# Editing an antibody Fv against the BRCT domain of E. coli DNA ligase

Target, the ligase's BRCT domain: EIDSPFAGKTVVLTGSLSQMSRDDAKARLVELGAKVAGSVSKKTDLVIAGEAAGSKLAKAQELGIEVIDEAEMLRLLGS

Starting Fv: VH: QVQLQESGPGLVKPSETLSLTCTVSGFSGKYFTDHWVRQAPGKGLEWLGVIDSDGDPVYNTPFTSRLTISVDTSKNQFSLKLSSVTAADTAVYYCARLGDGEGYHWGQGTLVTVSS VL: EIVLTQSPDFQSVTPKEKVTITCRASQSVSYYLHWYQQKPDQSPKLLIKHASTLESGIPSRFSGSGSGTDFTLTINSLEAEDAATYYCQQTGGATLTFGQGTKLEIK

The predicted pose of the binder on its target:
């Protein structure tokens, strides 16, 4: 049983992070029950967008998928 | 330390293709975005486009029909090709890389003149 | 496309005065907003990253604030060497953009 804001969510990381590597962020998200996917689809629950997030951010916006920045990801990881 | 260096012809004839390469040294990250920015004489900075480490480009809207950006991760290089150039494309061209866990690293710029 | 509008375009300023330059984004860019300084015949130089983080080696008289759509660069006690053109840049959108620039001259 994982009680986290990421549990059971399909999450995409995109763009450049400044406070931790994307590989470290992925590991933490998986540890908290997320499924981290490589591409954005209608099944995506959350996109975490760093800087210069490009076409994956555009796709998330087109599909109406929730987007958070790195600071919000870090806040949720620390909770 | 990360260094970026632009290379390519400094003079290009109208209607031809402007071609530049940026060579990156001292960078070992696996996630990054590679950018081209230009500045015409006396004008502001203009972002042209980006390609990410997966090879997915995004171009500034006015350039979508003329601009190609590519990356060769094995050579740690990325390139710009701008077709059908005119005098309006005369500018200093900068390359830049934004690395995961790092900020931007900029080249020092190279002047490209479009002239008959 | 996210448009960045700077204000003012130009300002003639006296040394030791406080200078404020604003950048307004047409859509939220979160805190992914950066400030650059460019002196004549030089490459742009990063001053402030992520809205408020001072880049290493930049004097503490420079500071940045804001988030979302409204951002400010402040020079608390202007020095003669600060005469330059200042640009904001956003990296929060799917495309990237620069503001049109703010030129500061010493009176």
């Amino acid at each position: 049983e994982i009680d986290s804001p990421f549990a059971g969510k399909t999450v995409v990381l995109t763009g450049s992070l400044s406070q931790m590597s994307r590989d470290d962020a992925k590991a933490r998200l998986v540890e908290l029950g997320a499924k981290v996917a490589g591409s954005v689809s209608k099944k995506t629950d959350l996109v975490i967008a760093g800087e210069a997030a490009g076409s994956k951010l555009a796709k998330a916006q087109e599909l109406g998928i929730e987007v958070i920045d790195e600071a919000e990801m870090l806040r949720l990881l620390g909770s | 330390q990360v260094q970026l260096q632009e290379s390519g012809p400094g003079l290009v004839k109208p209607s031809e293709t402007l071609s530049l390469t940026c060579t990156v040294s001292g960078f070992s990250g696996k996630y990054f975005t590679d950018h081209w920015v230009r500045q015409a004489p006396g004008k502001g900075l203009e972002w042209l486009g980006v390609i990410d480490s997966d090879g997915d480009p995004v171009y500034n809207t006015p350039f979508t029909s003329r601009l190609t950006i590519s990356v060769d991760t094995s050579k740690n290089q990325f390139s710009l090709k701008l077709s059908s150039v005119t005098a309006a494309d005369t500018a200093v061209y900068y390359c830049a890389r934004l690395g995961d866990g790092e900020g931007y690293h900029w080249g020092q710029g190279t002047l490209v003149t479009v002239s008959s | 496309e996210i448009v960045l509008t700077q204000s003012p375009d130009f300002q003639s300023v006296t040394p030791k005065e406080k200078v404020t330059i604003t950048c307004r984004a047409s859509q939220s860019v979160s805190y992914y907003l950066h400030w650059y300084q460019q002196k004549p015949d030089q490459s742009p130089k990063l001053l402030i990253k992520h809205a408020s983080t001072l880049e290493s080696g930049i004097p503490s008289r420079f500071s940045g604030s804001g988030s979302g759509t409204d951002f400010t660069l402040t020079i608390n006690s202007l020095e003669a060497e600060d005469a330059a053109t200042y640009y904001c840049q956003q990296t929060g959108g799917a495309t990237l953009t620069f503001g049109q620039g703010t030129k500061l001259e010493i009176k």

The site has three main parts: the target's G15 to D23 stretch, the E51 to G54 loop with the helix that follows it, and a patch at D69 to A71. Numbering is sequential along each chain, and residues without a heavy-chain or light-chain label belong to the target.

All structures and outcomes here are computed, not measured in a lab. Each trial edits the best design so far, called the template.

## Trial 1

The edits are light-chain Y31->F + T91->N + G92->R. The tyrosine contacts D69 and A71, the threonine hydrogen-bonds to E51 and A52, and the glycine grazes L57.

Predicted binding is about unchanged, so the template stays. Asparagine preserves threonine's bonds, while phenylalanine loses steady contact, suggesting that the tyrosine's contacts are expendable.

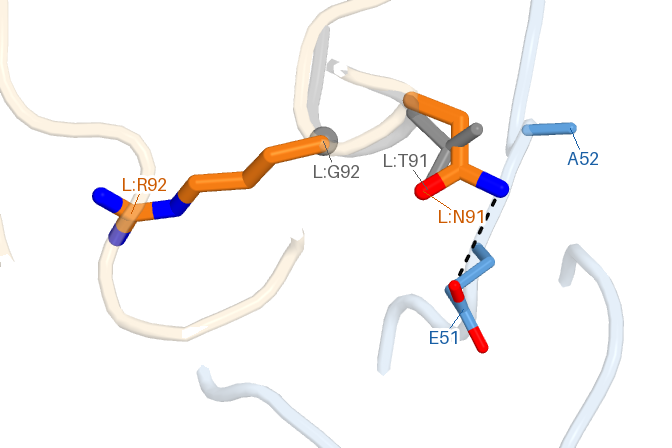
Light-chain T91->N + G92->R near E51 and A52, with old side chains gray, new ones orange and target residues blue. Here and below, any dashes link polar atoms that lie close in one sampled model; a bond that most other predictions lack is treated as absent in the text.

## Trial 2

Heavy-chain Y31->D + T33->S + H35->Y replaces a tyrosine contacting R22 and D23, a threonine against A52 and a histidine skimming A52.

With these edits, predicted binding weakens. Serine bonds to the A52 backbone, and aspartate pairs with R22 but sits close to D23. Repulsion between the acids may contribute, though no edit is isolated.

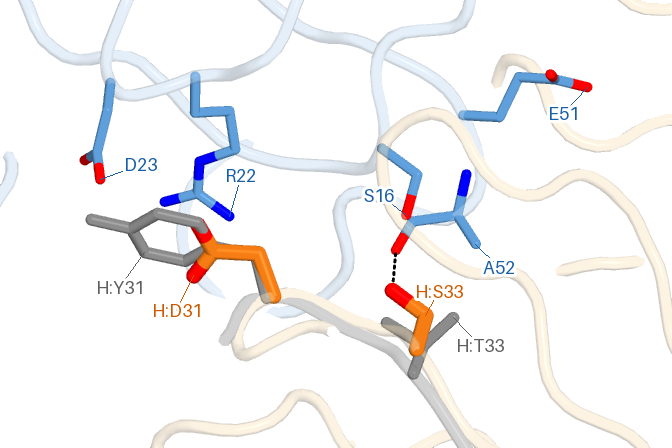
Heavy-chain Y31->D + T33->S with R22, D23 and A52.

## Trial 3

In heavy-chain G103->P + light-chain Y31->N + light-chain G93->S, only the tyrosine starts with substantial contacts, to D69 and A71.

Computed affinity is slightly reduced. Proline and asparagine make no lasting contact, and serine only brushes A53 and L57. The contacts do not single out a cause.

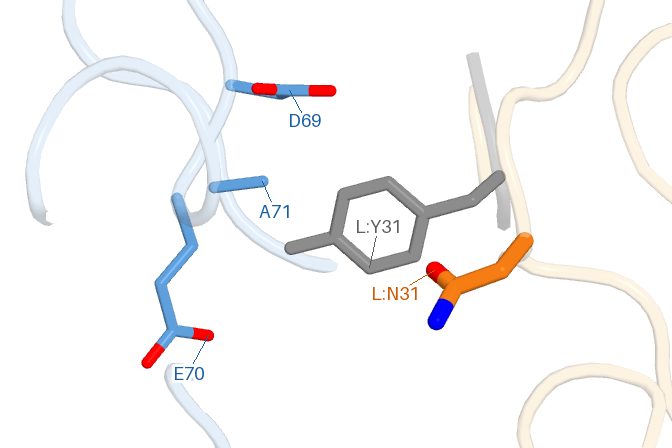
Light-chain Y31->N with D69, E70 and A71.

## Trial 4

Light-chain H50->S + G92->Y + L96->M changes a histidine hydrogen-bonded to E51, a glycine grazing L57 and a leucine resting on A52.

The modelled variant seems a weaker binder. Methionine still covers A52 and tyrosine stays peripheral, but serine does not engage E51. Depriving that carboxylate of a partner is the likeliest cost.

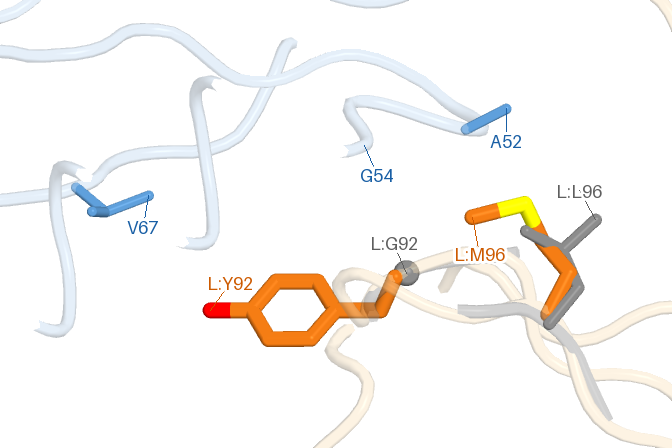
Light-chain L96->M + G92->Y with A52, G54 and V67.

## Trial 5

The edits are heavy-chain T33->L + heavy-chain G101->I + light-chain A94->S. The old residues meet A52, the L17 backbone and A58, respectively.

The prediction is weaker binding than the template. Leucine adds G15 and S16, isoleucine adds Q19 and M20, and serine adds G54. However, hydrogen bonds to D23, S16 and D69 disappear elsewhere, so the extra bulk may disturb the polar fit.

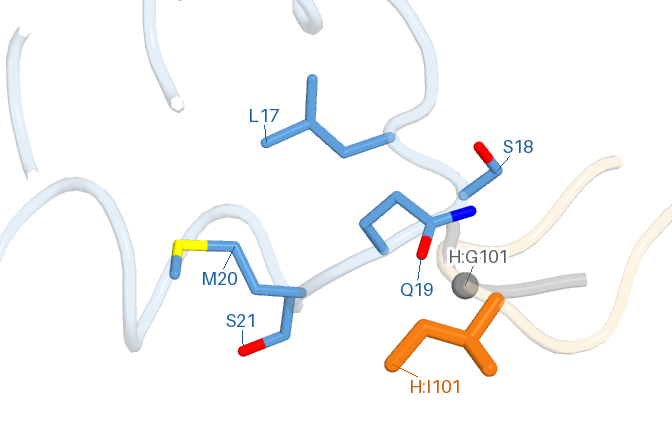
Heavy-chain G101->I with L17, Q19 and M20.

## Trial 6

Heavy-chain V58->Y replaces a CDR-H2 valine lying against G54 and S55.

With this edit, predicted binding improves, and the variant becomes the template. Tyrosine extends to A58, while heavy-chain D52 and heavy-chain D56 gain salt bridges to K56. The small residues at this helix start leave room for a larger side chain, so better coverage may help, as may the accompanying adjustments.

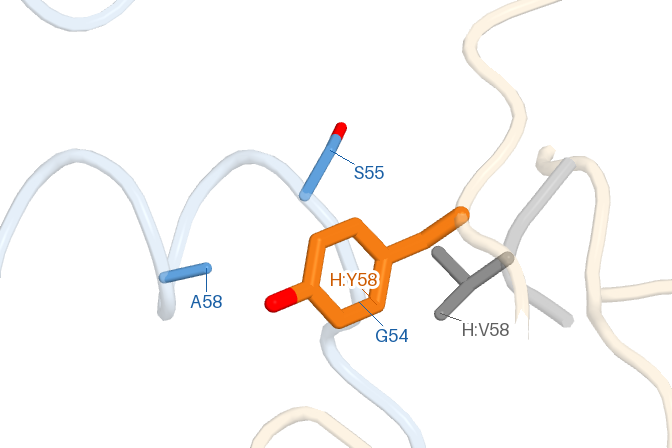
Heavy-chain V58->Y with G54, S55 and A58.

## Trial 7

Heavy-chain K30->H + heavy-chain Y58->S + light-chain L96->V alters a salt bridge to D23, the new helix contact and a contact with A52.

Predicted affinity is essentially unchanged, and the template stays. Histidine hydrogen-bonds to D23, valine keeps A52, and serine meets only G54. Unless the other edits compensate, covering A58 is not essential.

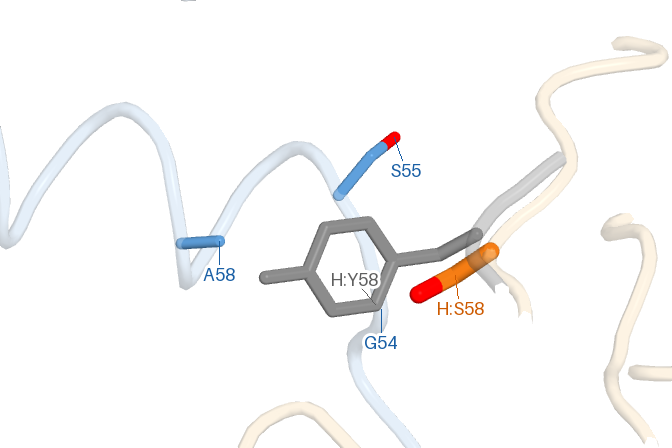
Heavy-chain Y58->S with G54, S55 and A58.

## Trial 8

The edits are heavy-chain V50->Y + heavy-chain Y58->Q + light-chain G93->I. The outgoing tyrosine covers G54, S55 and A58, while the valine and glycine hardly reach the target.

Modelled in complex, this variant looks far weaker. The incoming tyrosine bonds to the A52 and G54 backbones, but glutamine and isoleucine contribute little, and the recently gained K56 bridges vanish. A ring wedged against the loop may displace its neighbors.

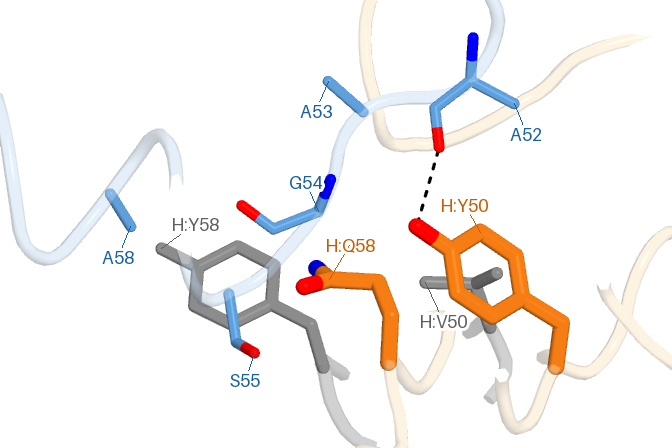
Heavy-chain Y58->Q + V50->Y with A52, G54, S55 and A58.

## Trial 9

Heavy-chain D56->L + heavy-chain G99->Y + light-chain H34->Y replaces an aspartate paired with K56, a glycine brushing S16 and a histidine bonded to E51.

Computed binding is level with the template, which stays. Leucine leans on K56, the heavy-chain tyrosine merely skims S16, and the light-chain tyrosine keeps the E51 bond. This particular salt bridge appears dispensable.

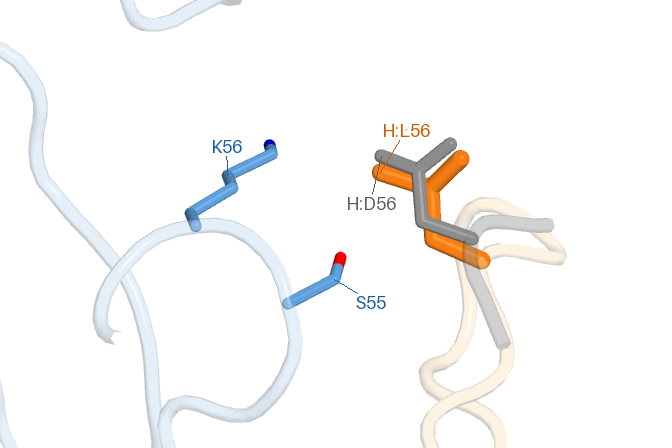
Heavy-chain D56->L with S55 and K56.

## Trial 10

Heavy-chain K30->Y + Y31->K + D100->N changes a lysine paired with D23, a tyrosine spanning R22 and D23, and an aspartate bonded to the L17 and R22 backbones.

With these edits, predicted binding weakens sharply. That salt bridge and those hydrogen bonds go, and the new lysine puts positive charge beside R22. Each could hurt, and their shares cannot be separated.

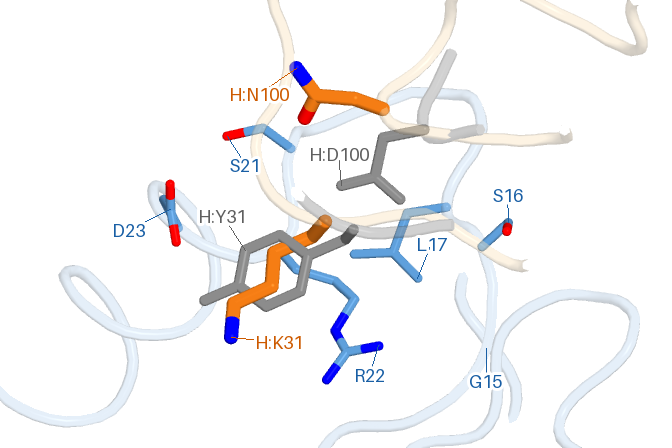
Heavy-chain D100->N + Y31->K with L17, S21, R22 and D23.

## Trial 11

The edits are heavy-chain D56->N + heavy-chain Y58->L + light-chain G92->Y. The aspartate pairs with K56, the tyrosine covers G54, S55 and A58, and the glycine grazes L57.

Expected affinity is slightly improved, and all three edits enter the template. Leucine covers the same patch, so an aromatic ring seems unnecessary there. Asparagine and the new tyrosine make only glancing contacts, leaving the small gain unexplained.

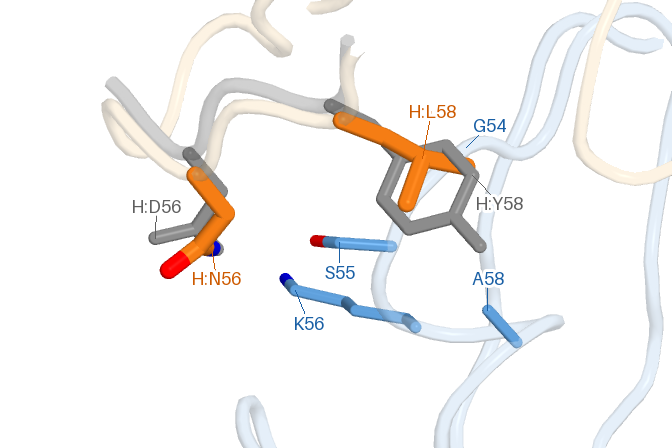
Heavy-chain Y58->L + D56->N with G54, S55, K56 and A58.

## Trial 12

Heavy-chain N56->Y replaces an asparagine just within reach of S55 and K56.

The modelled variant seems no different as a binder and is not kept. Tyrosine lies against K56, and heavy-chain D52 regains its bridge to that lysine. The edited position appears tolerant of quite different side chains.

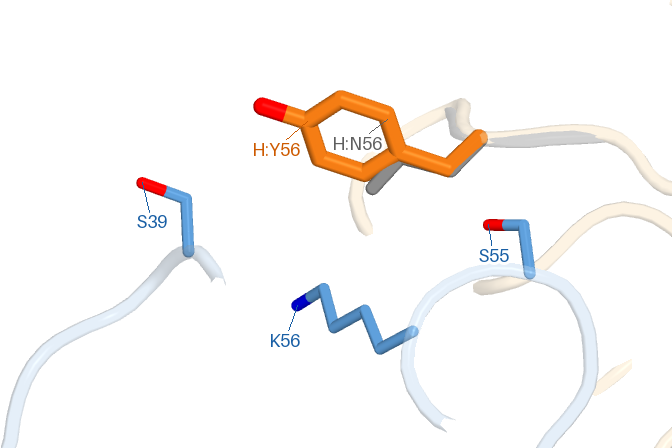
Heavy-chain N56->Y with S39, S55 and K56.

## Trial 13

Heavy-chain G103->P + heavy-chain Y104->W + light-chain Y31->N involves the interface's fringe. The glycine has no stable contact, and the tyrosines now only brush A52 and A71, respectively.

The prediction is about unchanged, so the template stays. Tryptophan skims A52 as its predecessor does, while proline and asparagine find no steady partner.

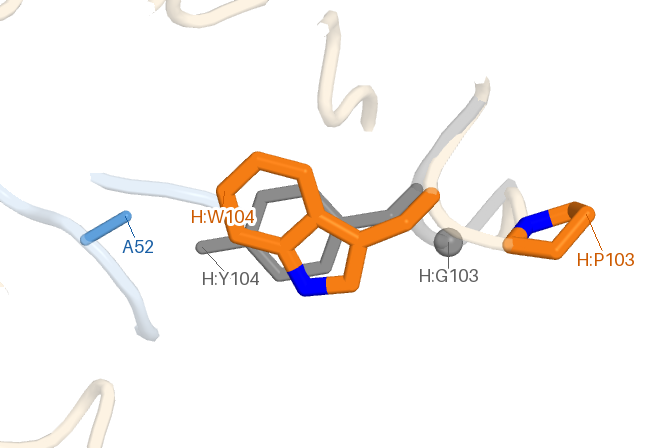
Heavy-chain Y104->W + G103->P with A52.

## Trial 14

Heavy-chain S28->T + G103->P + Y104->W combines the same CDR-H3 pair with a CDR-H1 edit. Of the old residues, only the tyrosine reaches the target, lightly, at A52.

With these edits, predicted binding improves, and this becomes the template. The new residues add no contacts, although the S16 hydrogen bond passes from heavy-chain L98 to heavy-chain G99. Compared with trial 13, the benefit could come from adding the threonine or retaining light-chain Y31. An effect on loop shape is possible, but the contacts do not explain it.

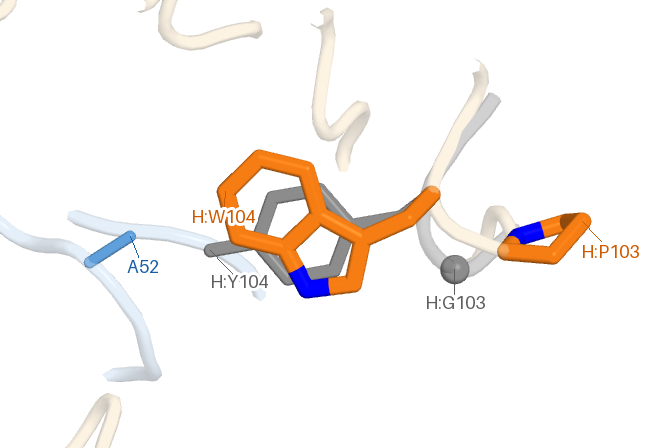
Heavy-chain Y104->W + G103->P beside A52.

## Trial 15

The edits are heavy-chain D52->Y + heavy-chain G99->N + light-chain Y32->S. The aspartate grazes S55 and K56, the glycine's backbone bonds to S16, and the tyrosine rests against E51 and D69.

Computed affinity is greatly reduced. The new tyrosine bonds to the backbone from A52 to G54, and serine bonds to E51, but the S16 bond and the backbone bond between light-chain A94 and G54 are lost. As in trial 8, crowding this loop is one plausible cause.

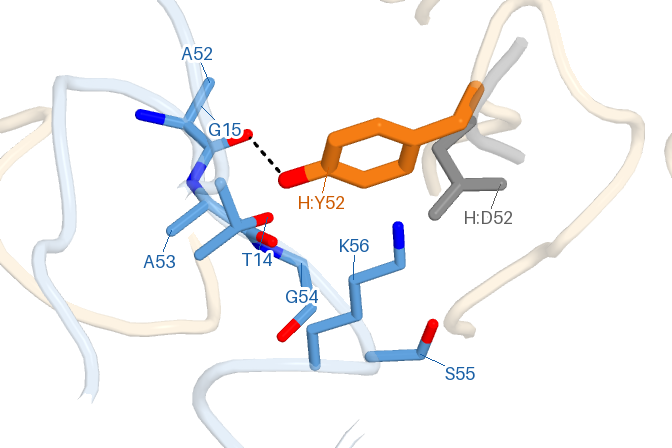
Heavy-chain D52->Y with the target stretch from A52 to K56.

## Trial 16

Heavy-chain K30->T + D54->E + L58->E changes the salt-bridge partners of D23 and K56, plus the leucine over the helix start.

In the modelled complex, the variant appears weaker. The pose shifts, both salt bridges disappear, and heavy-chain E58 hardly reaches S55. Losing these anchors together probably loosens the fit.

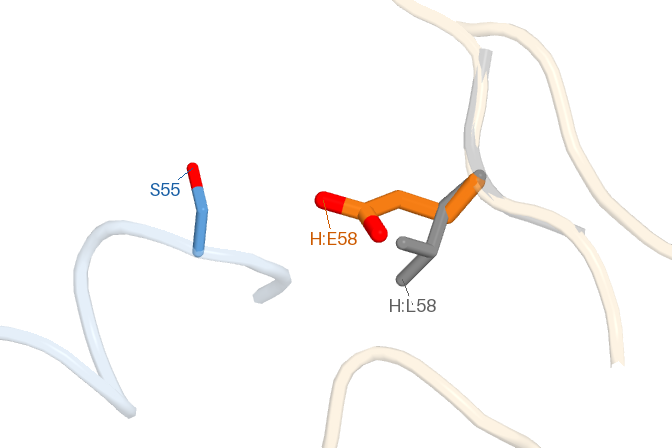
Heavy-chain L58->E with S55, the old binder laid onto the new pose.

## Trial 17

Heavy-chain P57->Y replaces a CDR-H2 proline in faint contact with S55.

Binding is predicted to weaken relative to the template. Tyrosine engages S55 no better, and neighboring heavy-chain L58 loses A58. Proline restricts the backbone, so it may serve to position that leucine.

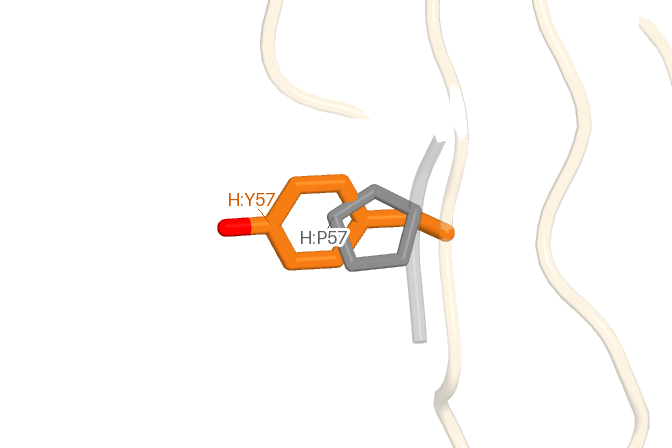
Heavy-chain P57->Y, with no target residue close enough to draw.

## Trial 18

The edits are heavy-chain Y31->D + heavy-chain L58->E + light-chain T91->I. The tyrosine spans R22 and D23, the leucine covers the helix start, and the threonine bonds to E51 and A52.

With this combination, predicted binding falls steeply. The pose shifts and salt bridges to D23 and K56 break. Glutamate bonds to S55, but aspartate again sits near D23, and isoleucine cannot hydrogen-bond to E51. Repulsion and lost polar partners probably both contribute.

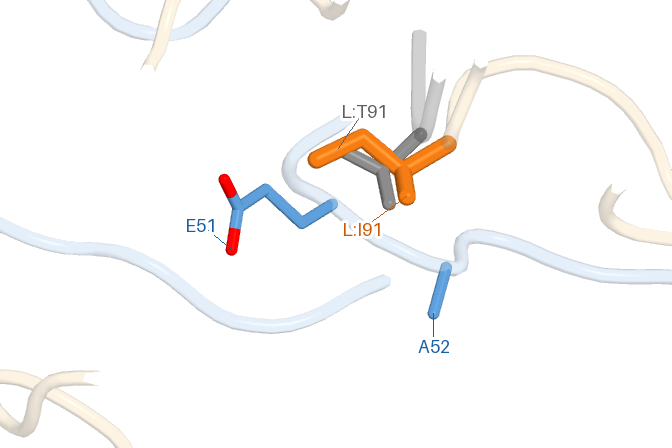
Light-chain T91->I with E51 and A52.

## Trial 19

Heavy-chain D54->A replaces an aspartate that forms a salt bridge with K56.

Predicted affinity is reduced. Alanine makes no sustained contact, and because the edit stands alone, it gives good reason to infer that this charge pair matters.

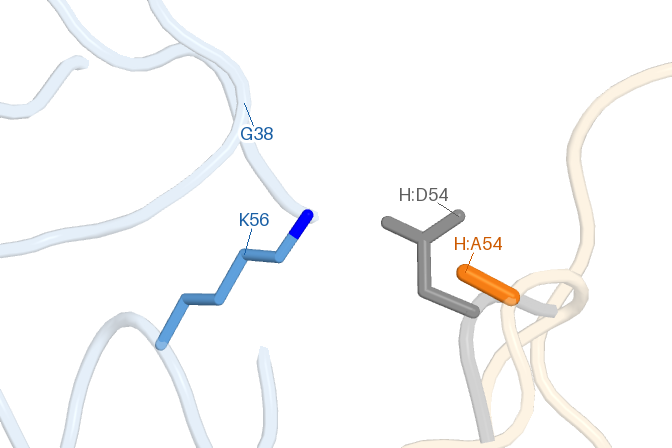
Heavy-chain D54->A with G38 and K56.

## The resulting design

The best design comes from trial 14 and is predicted to bind far better than the start. It carries heavy-chain S28->T + D56->N + V58->L + G103->P + Y104->W and light-chain G92->Y.

Final Fv: VH: QVQLQESGPGLVKPSETLSLTCTVSGFTGKYFTDHWVRQAPGKGLEWLGVIDSDGNPLYNTPFTSRLTISVDTSKNQFSLKLSSVTAADTAVYYCARLGDGEPWHWGQGTLVTVSS VL: EIVLTQSPDFQSVTPKEKVTITCRASQSVSYYLHWYQQKPDQSPKLLIKHASTLESGIPSRFSGSGSGTDFTLTINSLEAEDAATYYCQQTYGATLTFGQGTKLEIK

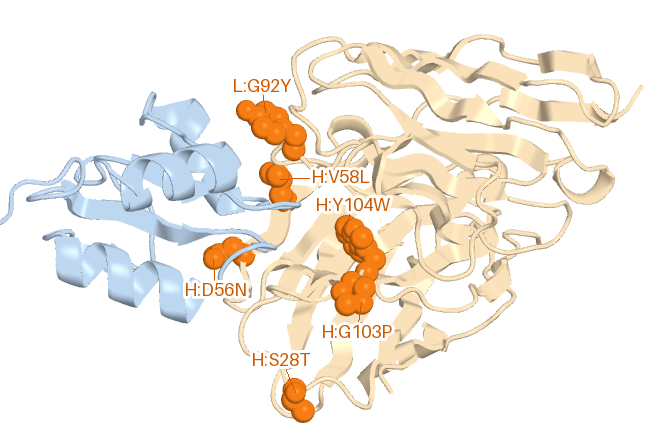
The final complex, with the target pale blue, the binder pale orange and side chains that differ from the start as orange spheres.

## What this target wants

The predictions favor keeping the polar anchors. The clearest is heavy-chain D54 opposite K56, whereas heavy-chain position 56 needs no charge. Combined edits also suggest keeping a hydrogen-bond donor for D23 at heavy-chain 30, tyrosine at heavy-chain 31, and aspartate at heavy-chain 100 for the L17 and R22 backbones.

Around E51, they favor hydrogen-bonding side chains at light-chain 34, 50 and 91. Replacements that preserve those bonds are tolerated, while those that remove them occur in variants predicted to be weaker.

Over G54, S55 and A58, the favored designs carry leucine or tyrosine at heavy-chain 58, with proline just before it, although serine is tolerated in one combination.

On the less certain evidence of combined edits, the predictions disfavor either charge at heavy-chain 31, glutamate or glutamine at heavy-chain 58, and tyrosine at heavy-chain 50 or 52. Added contacts are a poor guide here when they come at the expense of the existing polar network.